Q: The target is an archaeal winged helix-turn-helix transcriptional regulator: MSSDYLDSSERKMLELHARRKIYETVQKSPGCHFREIERRSGLATGSARYHLVYLAKRGLINEVKDAGNIRYFPKSIVSGDKKLLGILRQKSMRDILLYILTHENCNHEHIVKAVPLSPSTVSWHVKKLQEQEIIACSKRGRKAFYTVRIDKDEIKNLLITYKESFFDSLVNNIVEMWETE

The starting design is a 93-residue minibinder: WLSKKAKKIIKIMKKIFKKIKKAFDDSSSSSSDDHHHHHSSLSSDEFLKAIHNFQILIKLFKKFKKVMKKLSPEEQKEIRKEKQDFLKFVKKQ

Computed backbone of the complex, before any changes:
């Protein structure tokens, strides 16, 4: 079952159109929440929930709890990539991480000017990224400077591999921002 | 005056969104070429340029939001078509 392809039993499970649609949605958009899957699949809430539970129980997808919410991942994604994908799908954390990625040794003030967040919100997210060992802080005199601690190619490769997940998140952010105006 | 500024921001946002999308779409077209090239289809420079464009897009949304807050109801009517067209374009991507 841990192979690169589905066995005959797994292929038979996916013959049901609704279940296959849920499975394919998770493969294309790793780390998505239930509401995102429901919207993209077009299935009724009960149907989408049933098939997600079914697929997770049978090991064709993975559930990961994140602060009371469940994110869904293909079975092939390793633990470290799940964490980074979750961060990259969260607008606030993503924007801060990508700014630090492109602006080595930036400080807090640089980040606050660059992202549409309050200074206290930026501080909270930066602290979380430090706690998760995604970024590092170094001090020069009284000032703190930030760099990305993880391999930068890991971020690049993840965004390219799962570009549809990244763009779906961006589209959702734009739509939400546009509709509240 | 302000409605013209809002329309210009929408046009620029559309251009930048297309650039970002194109960069990522081009990068995924040859993901199995390890034996032919030994290089990813998206260089580190091209990746960083795409991320930079994403950051510009964020700044433009912030600027657009500020301009929209200053528009009168009449001015908002003037840009409604452009706003709706951009939303339709984004949703189709």

Where do they meet?

A: The binder's three helices and a loop cover a largely helical, hydrophobic target surface, including Leu98, Ile160, Phe167, Leu170 and Trp178, with Arg94, Asp95 and Lys163 nearby. Residues numbered above 93 are always the target's. All structures and binding effects here are predictions from modelled interfaces, not measurements. Each step alters the parent, the best design so far.

Q: What does I10Y/F54S do?

A: Predicted binding is greatly reduced. In the parent, the binder's Ile10 in helix 1 grazes Trp178, and its Phe54 in helix 2 rests against Leu98 and Leu170. The variant cannot be placed reliably. Serine probably leaves that hydrophobic patch uncovered, but the changes cannot be separated.

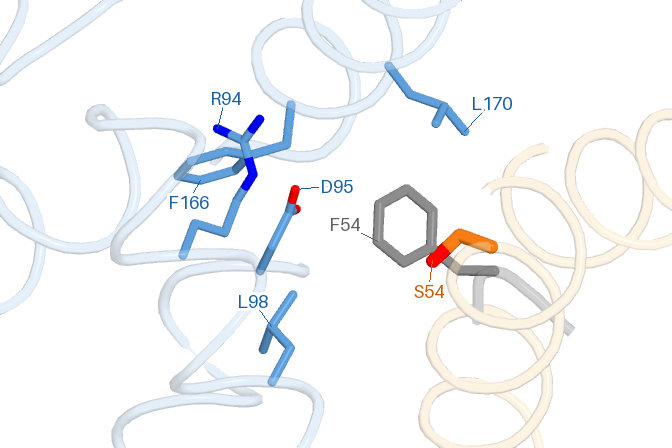
F54S near target Leu98 and Leu170, with the old side chain gray, the new one orange and target residues blue. Dashes in these pictures mark polar contacts in a single prediction; the discussion ignores those that don't recur across predictions.

Q: And S28R/Q55L?

A: The predicted effect is neutral. In helix 1, the binder's Ser28 hydrogen-bonds to Lys163, whereas arginine brings a like charge close. In helix 2, its Gln55 hydrogen-bonds to Thr102 and the Leu98 backbone, whereas leucine lies against Leu98 and Tyr99. Hydrophobic contact may offset the lost bonds.

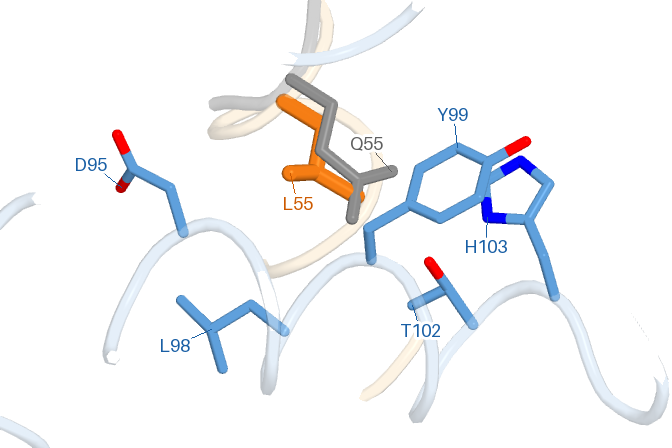
Q55L with target Leu98, Tyr99 and Thr102.

Q: What about F54R?

A: The predicted effect is negative. Arginine still reaches Leu98 and Leu170 and forms a salt bridge with Asp95, but it also approaches the positive Arg94. The salt bridge apparently cannot pay for that repulsion and the missing ring.

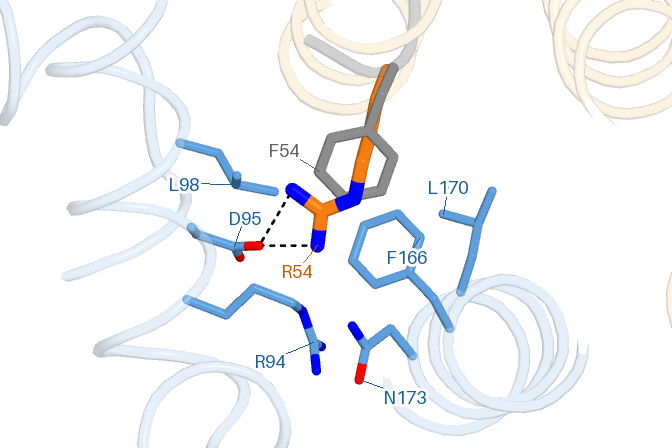
F54R among target Arg94, Asp95, Leu98 and Leu170.

Q: How does K65N fare?

A: Predicted binding is unchanged. Lysine and asparagine both touch Glu181 from helix 2, suggesting that the positive charge adds little.

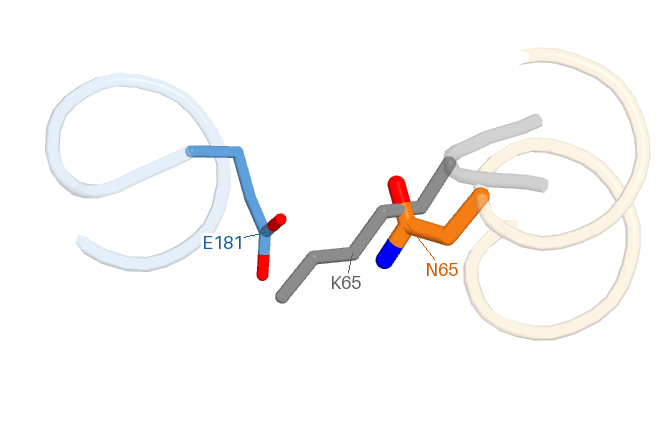
K65N beside target Glu181.

Q: And D25E?

A: It leaves predicted binding about the same. The longer acid in helix 1 loses aspartate's salt bridge with Lys163. Elsewhere, the binder's Lys91 pairs with Glu179 and its Lys62 meets Val115, perhaps compensating.

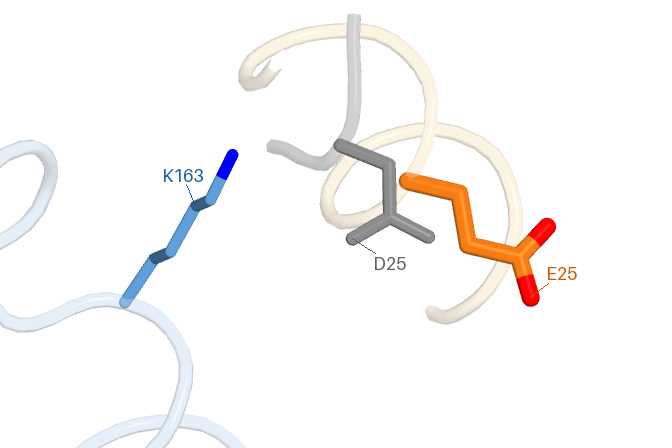
D25E beside target Lys163.

Q: What happens with F24D?

A: The predicted effect is neutral. The binder's Phe24 in helix 1 touches Leu159, Lys163 and Phe167, while aspartate keeps only Phe167. New contacts elsewhere, including the binder's Phe54 with Ile174, may help, but do not clearly explain this tolerance.

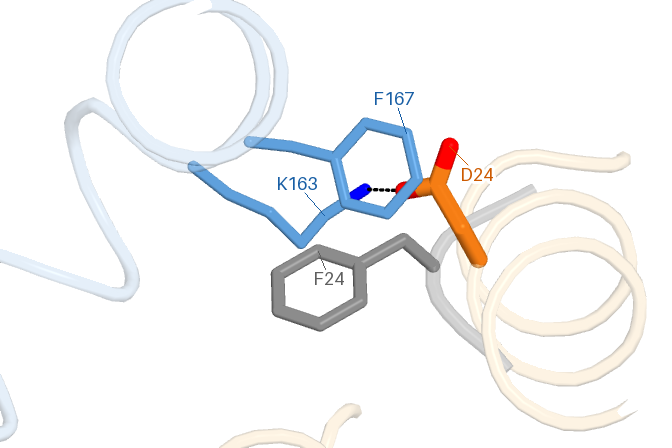
F24D near target Lys163 and Phe167, with the old binder laid onto the new pose.

Q: And Q55E/K83L?

A: Predicted binding is reduced. Glutamate loses glutamine's hydrogen bonds and finds no lasting partner. In helix 3, leucine still touches Trp178 but lacks the backbone hydrogen bond seen with Lys83. The binder's Met13 and Phe86 also leave Trp178, though its Arg80 arrives. Either change could be responsible.

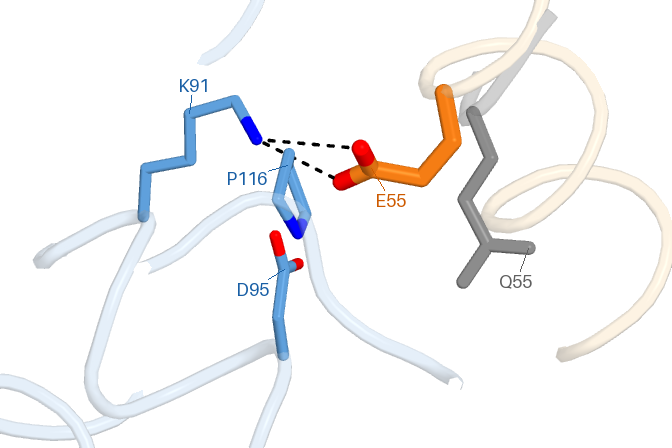
Q55E with target Lys91, Asp95 and Pro116, the old binder laid onto the new pose.

Q: What does K21A do?

A: Predicted binding holds steady. Alanine in helix 1 still touches Phe167, so lysine's long chain seems dispensable.

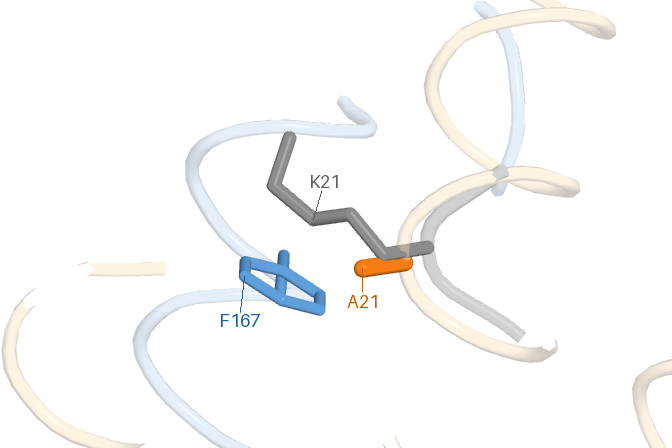
K21A beside target Phe167.

Q: And F17L?

A: Its predicted effect is negative. The binder's Phe17 in helix 1 reaches Ile174, while leucine meets Phe167 instead. The smaller side chain probably fills this hydrophobic space less well.

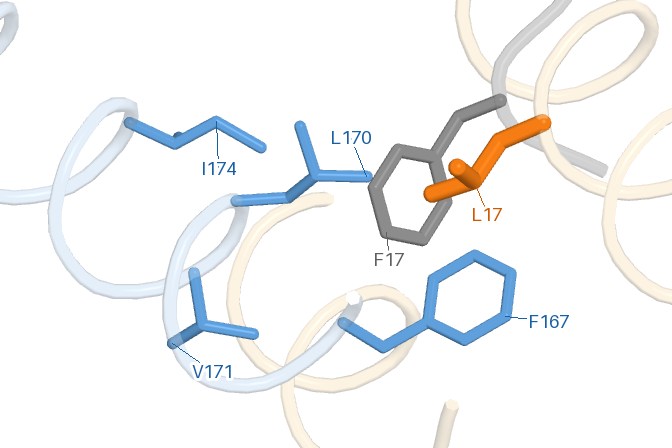
F17L among target Phe167, Leu170, Val171 and Ile174.

Q: What about F17D/D25F?

A: The pair reduces predicted binding. Aspartate at 17 has no stable target contact, and phenylalanine at 25 trades the Lys163 salt bridge for contact with Glu164 and Phe167. Given F17L, losing the ring at 17 is a plausible cause, though this step does not isolate it.

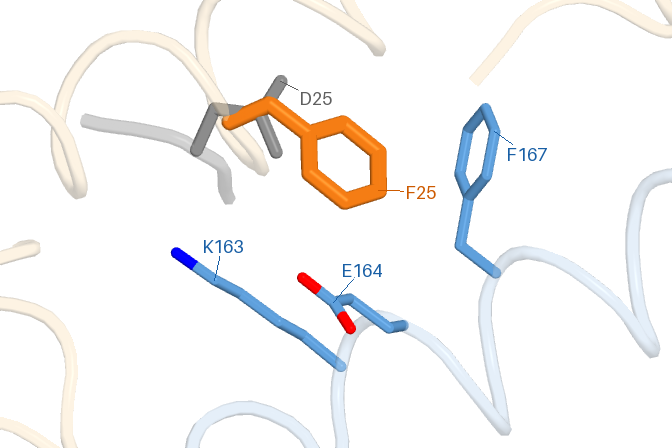
D25F with target Lys163, Glu164 and Phe167.

Q: And Q55T/K65S?

A: Predicted binding is greatly improved, and this becomes the parent. Threonine gives up glutamine's hydrogen bonds and sits against Tyr99. Serine leaves Glu181 and only brushes Met177. The binder's Phe24 gains Ile160, and its Ile51 gains Leu101. Shorter side chains may let helix 2 settle more snugly, but neither change can take the credit alone.

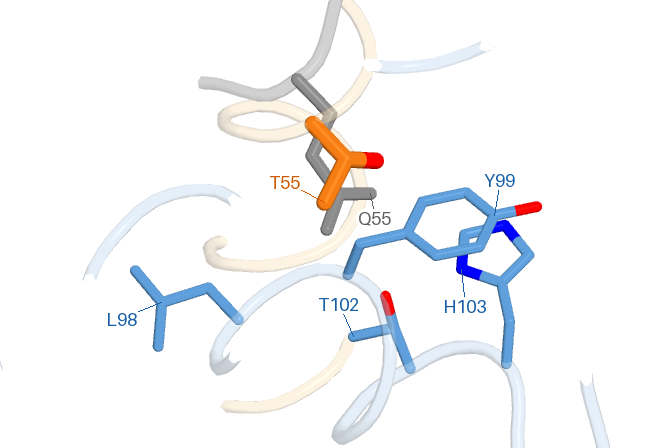
Q55T with target Leu98, Tyr99, Thr102 and His103.

Q: How does F54L compare with that parent?

A: The predicted effect is negative. Leucine keeps Leu98, Phe166 and Leu170 but loses the ring's contact with Arg94, and the binder's Phe17 loses Leu170. Together with F54R, this suggests that the site favors a broad aromatic surface, beyond simple hydrophobicity.

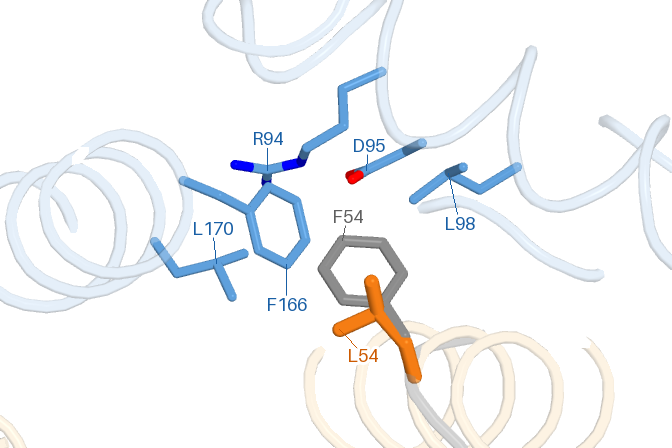
F54L among target Arg94, Leu98, Phe166 and Leu170.

Q: And H39L?

A: Predicted binding is unchanged, which fits a binder loop position where neither side chain engages the target consistently.

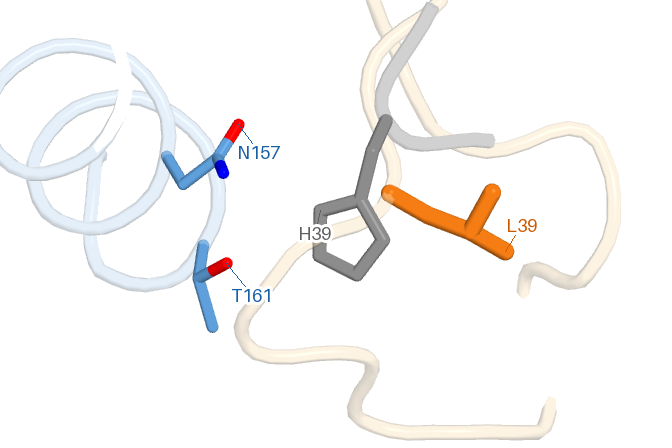
H39L with target Asn157 and Thr161.

Q: What does L42F do?

A: Its predicted effect is neutral. Like leucine, phenylalanine in this binder loop touches Ile160 and hydrogen-bonds through its backbone to Lys156. The extra bulk finds no new partner.

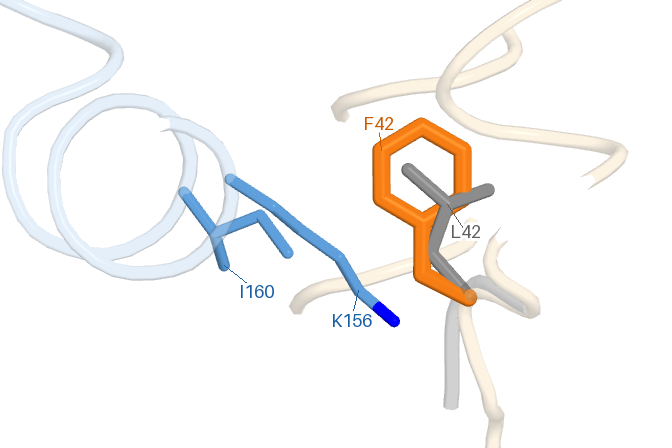
L42F beside target Lys156 and Ile160.

Q: And L42M?

A: The predicted effect is positive, making this the parent. Methionine keeps the same partners, so local contacts do not explain the gain. Elsewhere, the binder's Phe24 gains Phe166 and its Leu57 and Phe61 gain Leu170, while its Ile10 and Met13 leave Trp178. The flexible side chain may permit a small shift in seating.

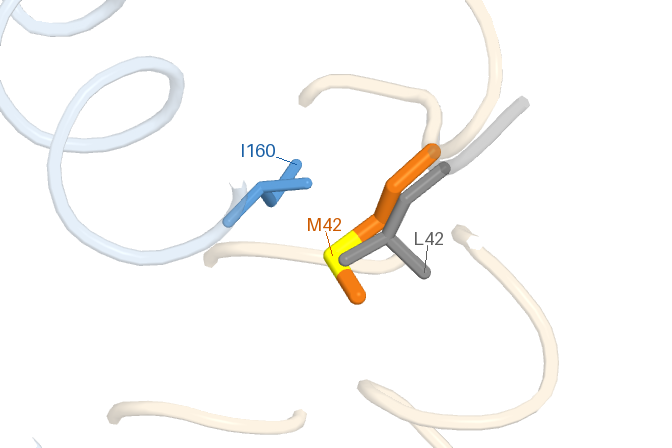
L42M beside target Ile160.

Q: What about K21Y/F24W?

A: Predicted binding is sharply reduced. Tyrosine touches Phe167, as lysine does. Tryptophan hydrogen-bonds with Lys163 but loses phenylalanine's contacts with Leu159, Ile160 and Phe166. The binder's Asp25 salt bridge disappears, as does its Ile20 contact with Phe167. The added bulk may displace helix 1, though either ring could contribute.

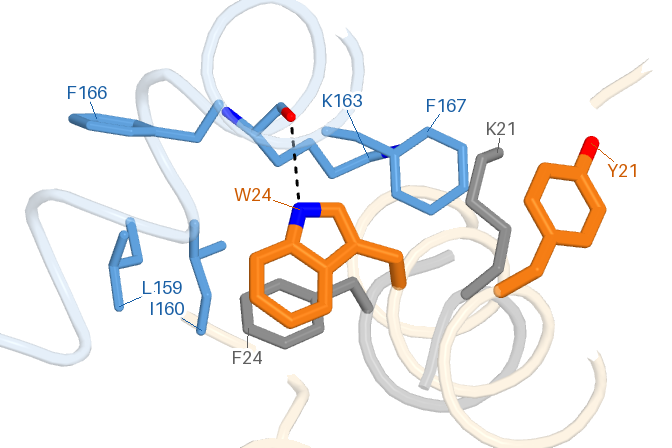
F24W and K21Y with target Leu159, Ile160, Lys163, Phe166 and Phe167.

Q: And F24D/K62L?

A: The predicted effect is strongly negative, and no dependable binding arrangement emerges. The changes remove the well-surrounded ring at 24 and the binder's Lys62 in helix 2, which hydrogen-bonds to the Val112 and Val115 backbones and touches Pro116. Leucine's side chain cannot make those bonds. F24D alone is neutral in the starting design, so the cause may be K62L, this parent's greater reliance on Phe24, or both.

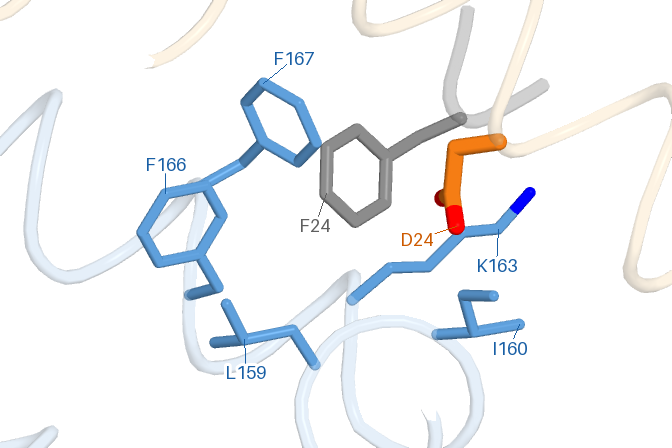
F24D among target Leu159, Ile160, Lys163, Phe166 and Phe167, with the variant laid onto the earlier design's pose.

Q: Which design is best overall?

A: The one carrying L42M/Q55T/K65S. Its modelled interface is confident, and its predicted binding is greatly improved over the start.

Its sequence is: WLSKKAKKIIKIMKKIFKKIKKAFDDSSSSSSDDHHHHHSSMSSDEFLKAIHNFTILIKLFKKFSKVMKKLSPEEQKEIRKEKQDFLKFVKKQ

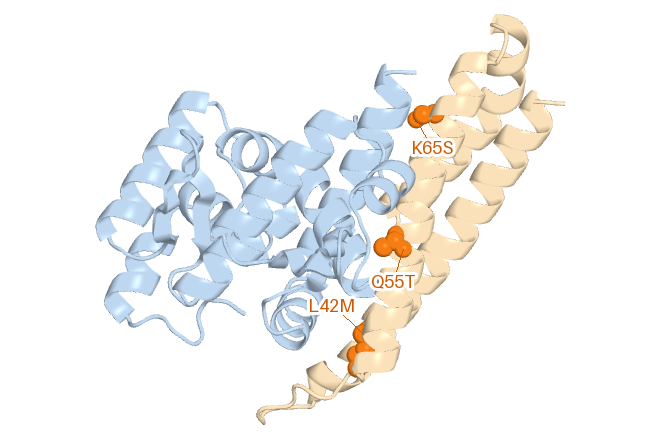
The final complex, target pale blue and binder pale orange, with side chains that differ from the start as orange spheres.

Q: What does this target want from a binder?

A: The predictions favor broad hydrophobic coverage. The clearest preferences are for phenylalanine at binder position 54, against Arg94, Leu98, Phe166 and Leu170, and at 17, against Phe167 and Leu170. Phe24 covers the patch from Leu159 to Phe167 in the best design, although the starting design tolerates its loss. The binder's Phe47, Ile51, Phe61, Phe86, Leu87 and Val90 extend the coverage, but no step varies them.

They also favor methionine at binder position 42, by Ile160, and the small polar pair Thr55 and Ser65, which in the final model touch Tyr99 and hydrogen-bond to Glu181, respectively. The binder's Lys62 and Lys83 seem worth keeping for their hydrogen bonds, though that evidence comes only from paired changes. Binder positions 21, 25 and 39 each tolerate a single substitution.

The predictions argue against smaller or charged replacements at 17 and 54, and against large rings at 21 and 24 together. A new salt bridge or hydrogen bond seems a poor trade when it costs hydrophobic fit.